A nanobody against a Blattodea chloride intracellular channel

The starting design is a 112-residue nanobody (VHH) modelled against a chloride intracellular channel protein from Blattodea. Every structure here is a prediction and every binding outcome is inferred from those structures, with nothing measured.

Target sequence: MGACLECQSVHFLSKIKSLQFQSQLVCLENPPLEFSDAGFQHLPALLHSDGSGGTDRDVLNEIESKYPGGILNPDSKDLGLAENVTKNVYPLFCEYMQNTDISRVLGALQALDNYLSNRESNFLLGSEISLLDCIVLPQLHEIRVVMERVKDTPVPDGLRKLWMYLFHGYQKTLKSTCPNDMEICLAWTQKLGLPASIIKMPEWLPQEHHGTYHSFNIPNLAICPARCPRREQEEELIK

Starting nanobody: EVQLVESGGGLVQAGGSLRLSCVASGIELSDSTLAWYRQPPGNERDWVATIFGETRFRADSVKGRFTVSRDNAKNTLYLQMNSLEPEDTATYYCWDTENEIWGQGTLVTVSS

A model of the two together, with the target as the first chain:
Amino acid sequence: MGACLECQSVHFLSKIKSLQFQSQLVCLENPPLEFSDAGFQHLPALLHSDGSGGTDRDVLNEIESKYPGGILNPDSKDLGLAENVTKNVYPLFCEYMQNTDISRVLGALQALDNYLSNRESNFLLGSEISLLDCIVLPQLHEIRVVMERVKDTPVPDGLRKLWMYLFHGYQKTLKSTCPNDMEICLAWTQKLGLPASIIKMPEWLPQEHHGTYHSFNIPNLAICPARCPRREQEEELIK
Amino acid sequence: EVQLVESGGGLVQAGGSLRLSCVASGIELSDSTLAWYRQPPGNERDWVATIFGETRFRADSVKGRFTVSRDNAKNTLYLQMNSLEPEDTATYYCWDTENEIWGQGTLVTVSS
Repeated sequence: MGACLECQSVHFLSKIKSLQFQSQLVCLENPPLEFSDAGFQHLPALLHSDGSGGTDRDVLNEIESKYPGGILNPDSKDLGLAENVTKNVYPLFCEYMQNTDISRVLGALQALDNYLSNRESNFLLGSEISLLDCIVLPQLHEIRVVMERVKDTPVPDGLRKLWMYLFHGYQKTLKSTCPNDMEICLAWTQKLGLPASIIKMPEWLPQEHHGTYHSFNIPNLAICPARCPRREQEEELIK
Repeated sequence: EVQLVESGGGLVQAGGSLRLSCVASGIELSDSTLAWYRQPPGNERDWVATIFGETRFRADSVKGRFTVSRDNAKNTLYLQMNSLEPEDTATYYCWDTENEIWGQGTLVTVSS
């Protein structure tokens, strides 16, 4: 489960569908016999009691097809647009992690925020969580953690709908699937060949808690804009 | 249709200053992520600066010398360039990240 986004997506979808499952940590250099006998070489992996199963993205599709419920997959028009505005977010974040040019990842986050703003739904395809959300929400959690902790550049507060989207995911069990901040950041600093000392935990957090801390907070501006009750209300109505 | 038009380029002595403008049409600058890039002669385009809301991002090579800003009433993005050096010589481009639209560019030449 650590910093594997695909494993987190599987875990998240499984919790959304209220599935009963057994998780097993696998070392690919010395895998369990069931893993080898099924011919698996990658993670995540799913093995049913009848011996059928799959790995990688196939696991998500297998769960979606075999265990209905919780997923609304509207007509191709909405799905295509949602996939288009989300497909490049994580790749562009990875580019940003390897250089200093924030423009493309910020543009991708803005486009996703605009998509969410143009719909009055909590999730990408409607008011109910879908398979695409189970892929995208773990990515956004990692992004919000790493941009703040490793790049010292938090995802901007002004992306209100994107932050609210992440908040709704946290309310839908995303939290229980998330690695802690240090786990995520250490995986990234190792990947980049950077010292762990660059990781910036909150100043108020005692050092003995750095290894267990999770960032689940969202900016106050995203949830509850700066209060100006009369002016805020009149502005909206004019108006 | 989104259009970006740069202006303000020219010839300037090293140590001098110049202000570039990028007038946008077809988008609202207040809701957009816009950036400046530059292409030195015979080289690839390099990122210079990005603005999102009130937040400004700059490449290390121009830190302390260049400032990106905008005027939402005029729908115009600015790049204030101070303490110019010959290596700042390039064609400067305005970029709209969402629509992936480049302007035509404005040439800045810094003489020693």

Residues are numbered sequentially along each chain, without an antibody numbering scheme. The nanobody sits against a target helix and nearby loops. From its framework, Tyr37 hydrogen-bonds to target Asp101, while Trp47 rests against target Thr100 and Asp101 and hydrogen-bonds to Ser103. In CDR2, Thr50 also bonds to target Ser103, and Phe52 and Phe57 lie on a largely nonpolar surface around target Leu106. Thr33 of CDR1 meets that same leucine, and Thr97 of CDR3 meets target Ser103. Each round edits the nanobody and compares the result with the incumbent, the best design so far.

Round 1. The edits are tryptophan in place of Ala35 in CDR1 and histidine in place of Phe57. The variant's predicted binding falls far below the incumbent's. Ala35 only grazes target Ser103, whereas Phe57 lies against target Ile102, Leu106 and Thr153. With both replaced, no reliable pose emerges. Tryptophan may be too bulky and histidine too polar, but their effects cannot be separated.

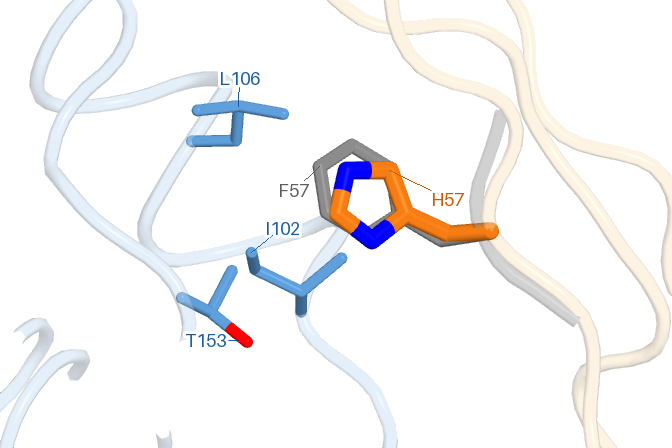
Histidine in place of Phe57, overlaid on the earlier pose near target Ile102, Leu106 and Thr153, with the old side chain gray, the new one orange and target residues blue. Each close-up shows one of several predicted models, with close polar atoms joined by dashes; the text counts only contacts that most of the models share.

Round 2. Tyrosine in place of Asp31 in CDR1, with arginine in place of Thr97, gives a variant to drop, as it is predicted to bind far worse. Asp31 brushes target Gln110 and Thr97 sits against target Ser103. The variant cannot be placed with confidence. Both new side chains are larger, and arginine brings positive charge near target Arg104, but either edit could be responsible.

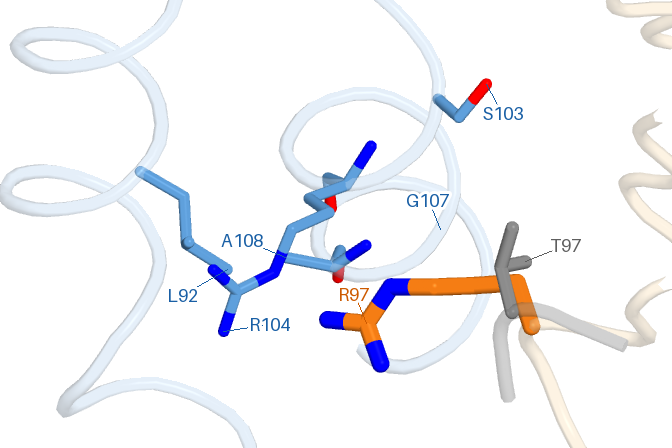
Arginine in place of Thr97, overlaid on the earlier pose near target Ser103, Arg104 and Gly107.

Round 3. With proline in place of Phe52, modelled binding trails that of the incumbent by a wide margin. The phenyl ring spans target Leu106, Gln110, Pro156 and Leu159, and without it the complex has no dependable arrangement. Proline probably cannot cover this surface, and it may also distort the backbone of CDR2.

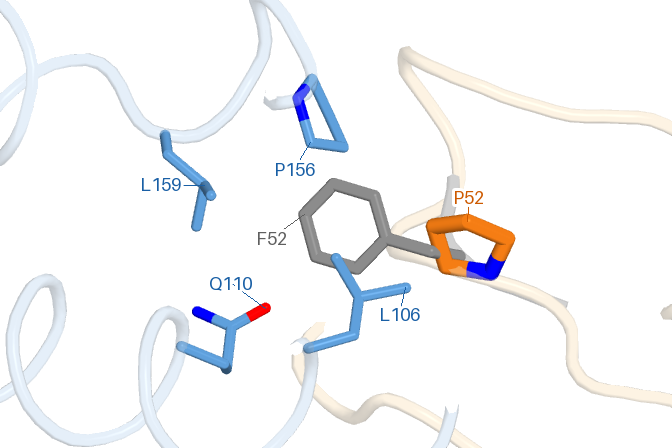
Proline in place of Phe52, overlaid on the earlier pose near target Leu106, Gln110, Pro156 and Leu159.

Round 4. The predicted effect of methionine in place of Phe57, judged against the incumbent, is a large reduction in binding. The fit against target Ile102, Leu106 and Thr153 gives way to an uncertain pose. Methionine is hydrophobic but flexible, so the site seems to need the broad, rigid face of a ring as well as nonpolar character.

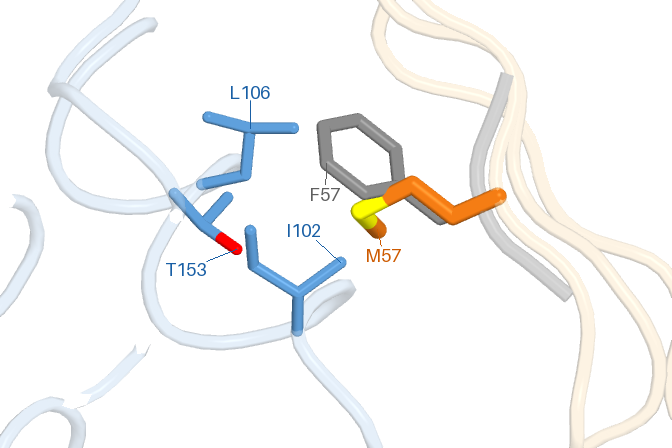
Methionine in place of Phe57, overlaid on the earlier pose near target Ile102, Leu106 and Thr153.

Round 5. Glutamine in place of Gly53 in CDR2 is computed to be affinity-enhancing. Glycine makes no lasting contact, whereas glutamine lies against target Gly158 and hydrogen-bonds to its backbone. A glycine in a target loop leaves the main chain accessible, which plausibly suits an amide long enough to reach it. The variant becomes the incumbent.

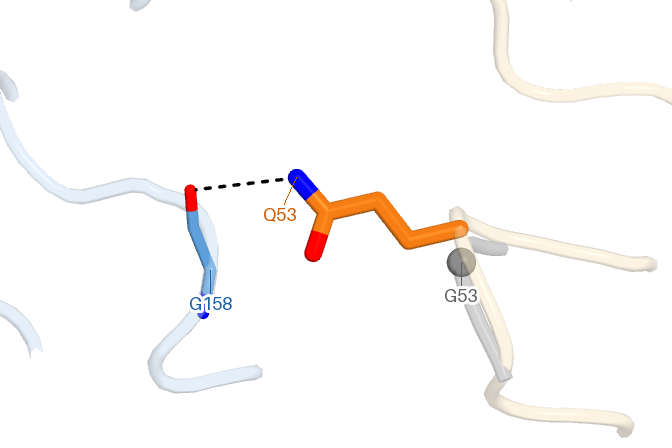
Glutamine in place of Gly53, shown with target Gly158.

Round 6. With tyrosine in place of Phe52, predicted binding greatly underperforms the incumbent's. Here the phenylalanine nestles against target Gln110, Pro156, Gly158 and Leu159, and the tyrosine variant finds no trustworthy pose. The only addition is a hydroxyl, which may lack room or a bonding partner. Taken with proline, this suggests a site closely matched to an unsubstituted phenyl ring.

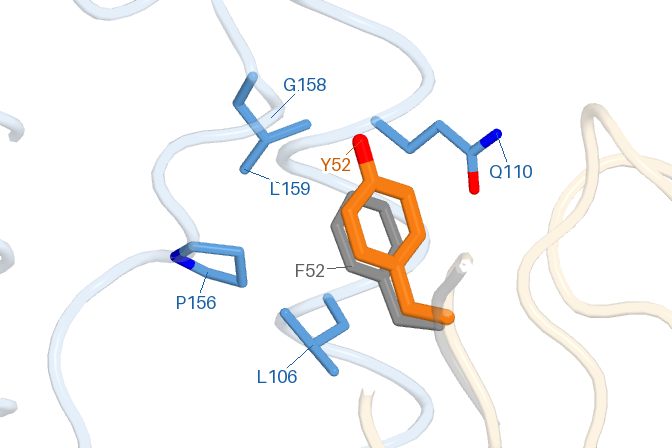
Tyrosine in place of Phe52, shown with target Leu106, Gln110, Pro156, Gly158 and Leu159.

Round 7. Aspartate in place of Thr33 is an edit to discard, with much weaker binding expected. In this incumbent, threonine only skims target Ser103, Leu106, Gly107 and Gln110, yet its replacement leaves the pose unresolved. Losing such light contacts hardly explains the result. More likely, a carboxylate is costly to shield from water against this uncharged stretch of helix.

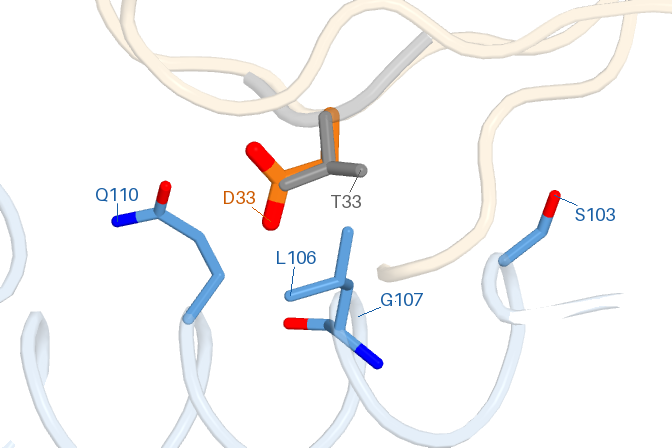
Aspartate in place of Thr33, overlaid on the earlier pose near target Ser103, Leu106, Gly107 and Gln110.

Round 8. With asparagine in place of Gln53, computed binding falls short of the incumbent's. The hydrogen bond to the backbone of target Gly158 disappears, and close contact dwindles to a glancing one. Asparagine has the same amide but is one methylene shorter, so reach appears to matter. Gln53 stays.

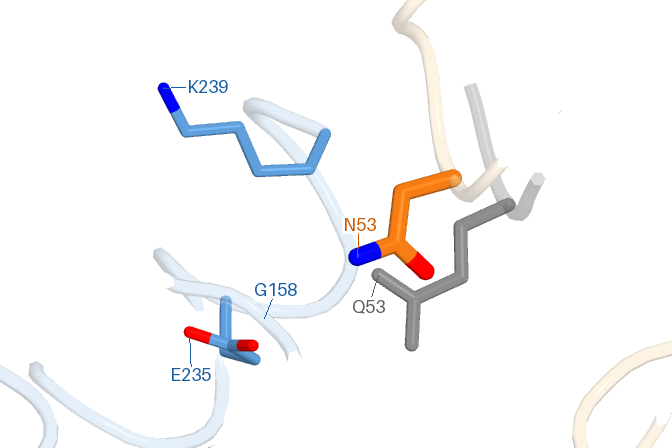
Asparagine in place of Gln53, shown with target Gly158, Glu235 and Lys239.

Round 9. The effect of asparagine in place of Thr55 in CDR2 is a predicted improvement in binding. Threonine has no consistent partner, while asparagine settles against target Pro156, beside Phe52. No new hydrogen bond appears, so the gain may come from the flat amide covering more of the proline ring. This variant, carrying Gln53 and Asn55, becomes the incumbent.

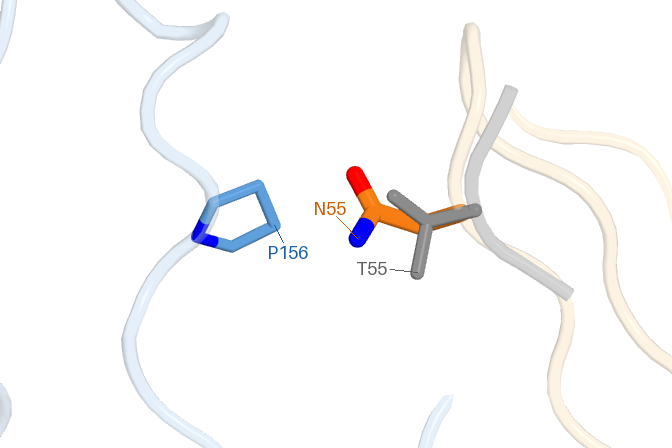
Asparagine in place of Thr55 beside target Pro156, with the old binder overlaid on the new pose.

Round 10. Valine in place of Phe57 is predicted to be strongly affinity-reducing. The ring still bridges target Ile102, Leu106 and Thr153 in the incumbent, but the variant has no convincing placement. Valine is probably too short to span this patch. As with methionine, hydrophobicity alone seems insufficient.

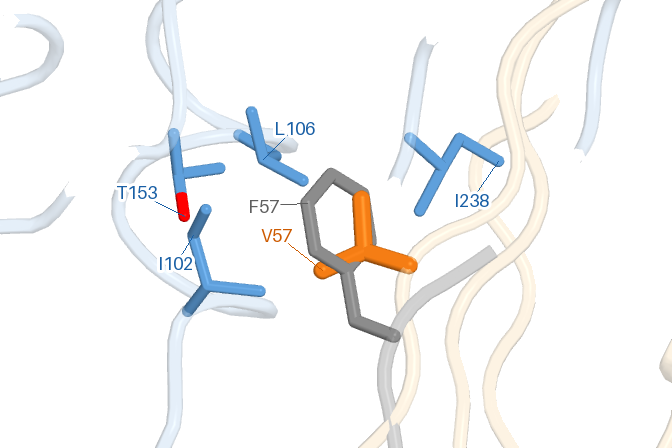
Valine in place of Phe57, shown with target Ile102, Leu106, Thr153 and Ile238.

Round 11. With methionine in place of Thr33, modelled binding is far poorer than the incumbent's. Thr33 now lies against target Leu106 and hydrogen-bonds to Gln110 through both backbone and side chain. Methionine contacts the same residues but makes neither bond. Elsewhere, nanobody Asp31 loses its backbone bond to target Gln110, Thr50 its packing against target Ser103, and Trp95 its contact with target Arg104, although Trp47 gains contact with target Ile102. These scattered changes suggest that the longer side chain shifts the nanobody on the helix.

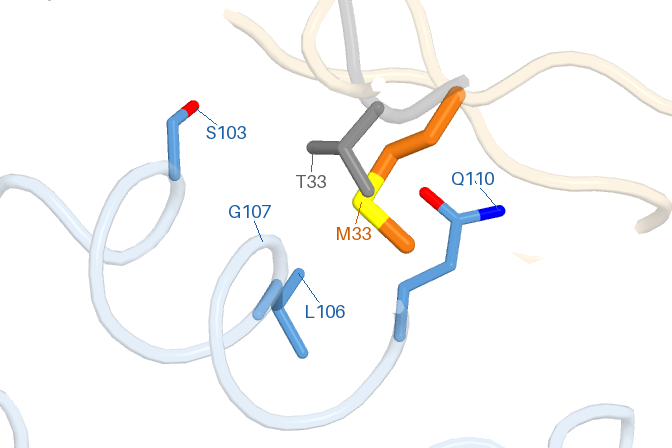
Methionine in place of Thr33, shown with target Ser103, Leu106, Gly107 and Gln110.

Round 12. Asparagine in place of Ser32 in CDR1, with valine in place of Thr33, gives a variant to keep, as it is predicted to bind better. Position 32 only brushes target Gln110 before and after. Valine gives up threonine's side-chain hydrogen bond, retains the backbone bond to target Gln110, and fits against Ser103, Leu106, Gly107 and Gln110. A nonpolar group of threonine's size plausibly suits this surface better than charged aspartate or long methionine, though neither edit is tested alone. Both pass into the new incumbent.

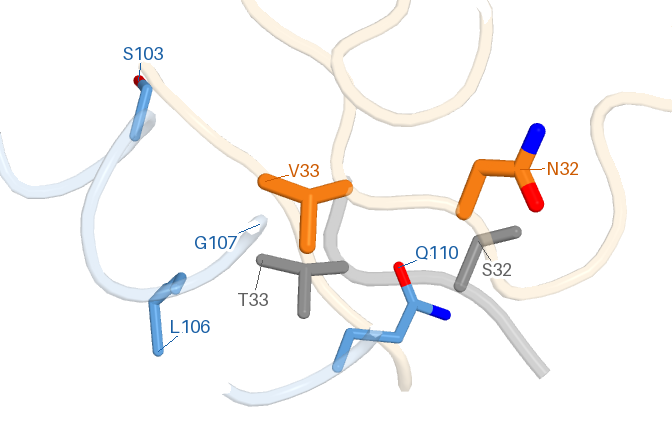
Valine in place of Thr33 and asparagine in place of Ser32, shown with target Ser103, Leu106, Gly107 and Gln110.

Round 13. With glycine in place of Asn32 and aspartate in place of Glu54 in CDR2, predicted binding resembles that of the incumbent. Position 32 still just grazes target Gln110, and neither acidic residue at 54 holds a steady contact. Nanobody Asp31 loses its backbone bond to target Gln110 without evident net cost. Both edited side chains appear peripheral, and the incumbent stands.

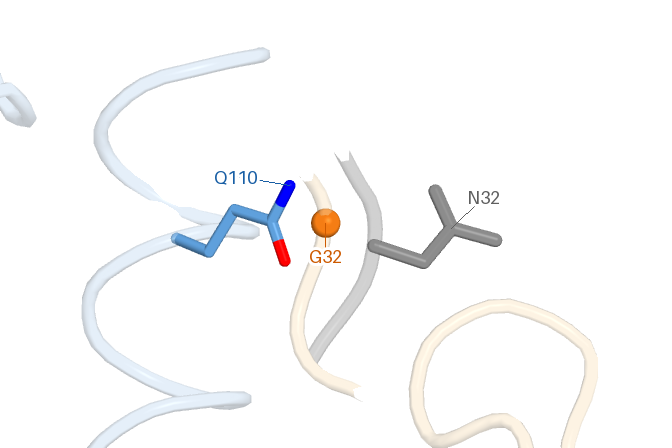
Glycine in place of Asn32, shown with target Gln110.

Round 14. The computed effect of lysine in place of Phe57, with asparagine in place of Thr97, is a large reduction in binding. Phe57 covers target Ile102, Leu106 and Thr153, while Thr97 now only skirts target Ser103 and Gly107. The variant yields no credible pose. Trading the ring for a flexible, charged chain is the likelier cause, given the other results at 57, but Asn97 may contribute.

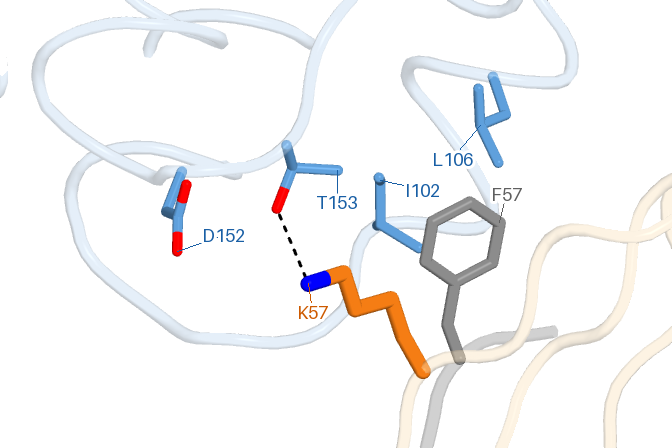
Lysine in place of Phe57, shown with target Ile102, Leu106, Asp152 and Thr153.

The best design overall comes from round 12 and carries Asn32, Val33, Gln53 and Asn55. It is predicted to bind far better than the start, with a confidently modelled interface.

Final nanobody: EVQLVESGGGLVQAGGSLRLSCVASGIELSDNVLAWYRQPPGNERDWVATIFQENRFRADSVKGRFTVSRDNAKNTLYLQMNSLEPEDTATYYCWDTENEIWGQGTLVTVSS

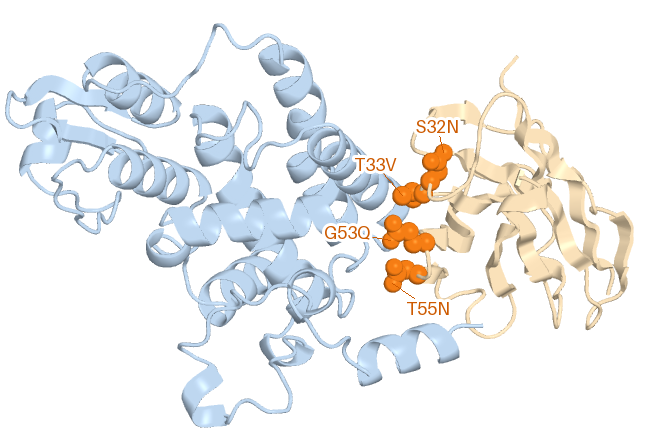
The final complex, with the target pale blue, the nanobody pale orange and the side chains that differ from the start as orange spheres.

For this target, the predictions favor a nanobody with phenylalanine at both 52 and 57, the first against target Gln110, Pro156 and Leu159 and the second against Ile102, Leu106 and Thr153. At 33 they favor a small, branched, uncharged side chain against the helix, with valine present in the best design. At the rim they favor glutamine at 53, long enough to reach target Gly158, and asparagine at 55 against target Pro156. The Gln53 hydrogen bond is absent from the final model, though the contact persists.

Nanobody Tyr37, Trp47 and Thr50 supply hydrogen bonds around target Asp101 and Ser103, Trp95 rests against Ser103 and Arg104, and the backbone at 31 and 33 bonds to Gln110. The side chains at 37, 47, 50 and 95 are never varied, so their importance is inferred from contacts alone. Positions 32 and 54 appear tolerant. The predictions argue against replacing either phenylalanine, even conservatively, against aspartate or a long chain at 33, and against shortening Gln53. Edits at 31, 35 and 97 occur only in pairs, so their individual effects remain unknown.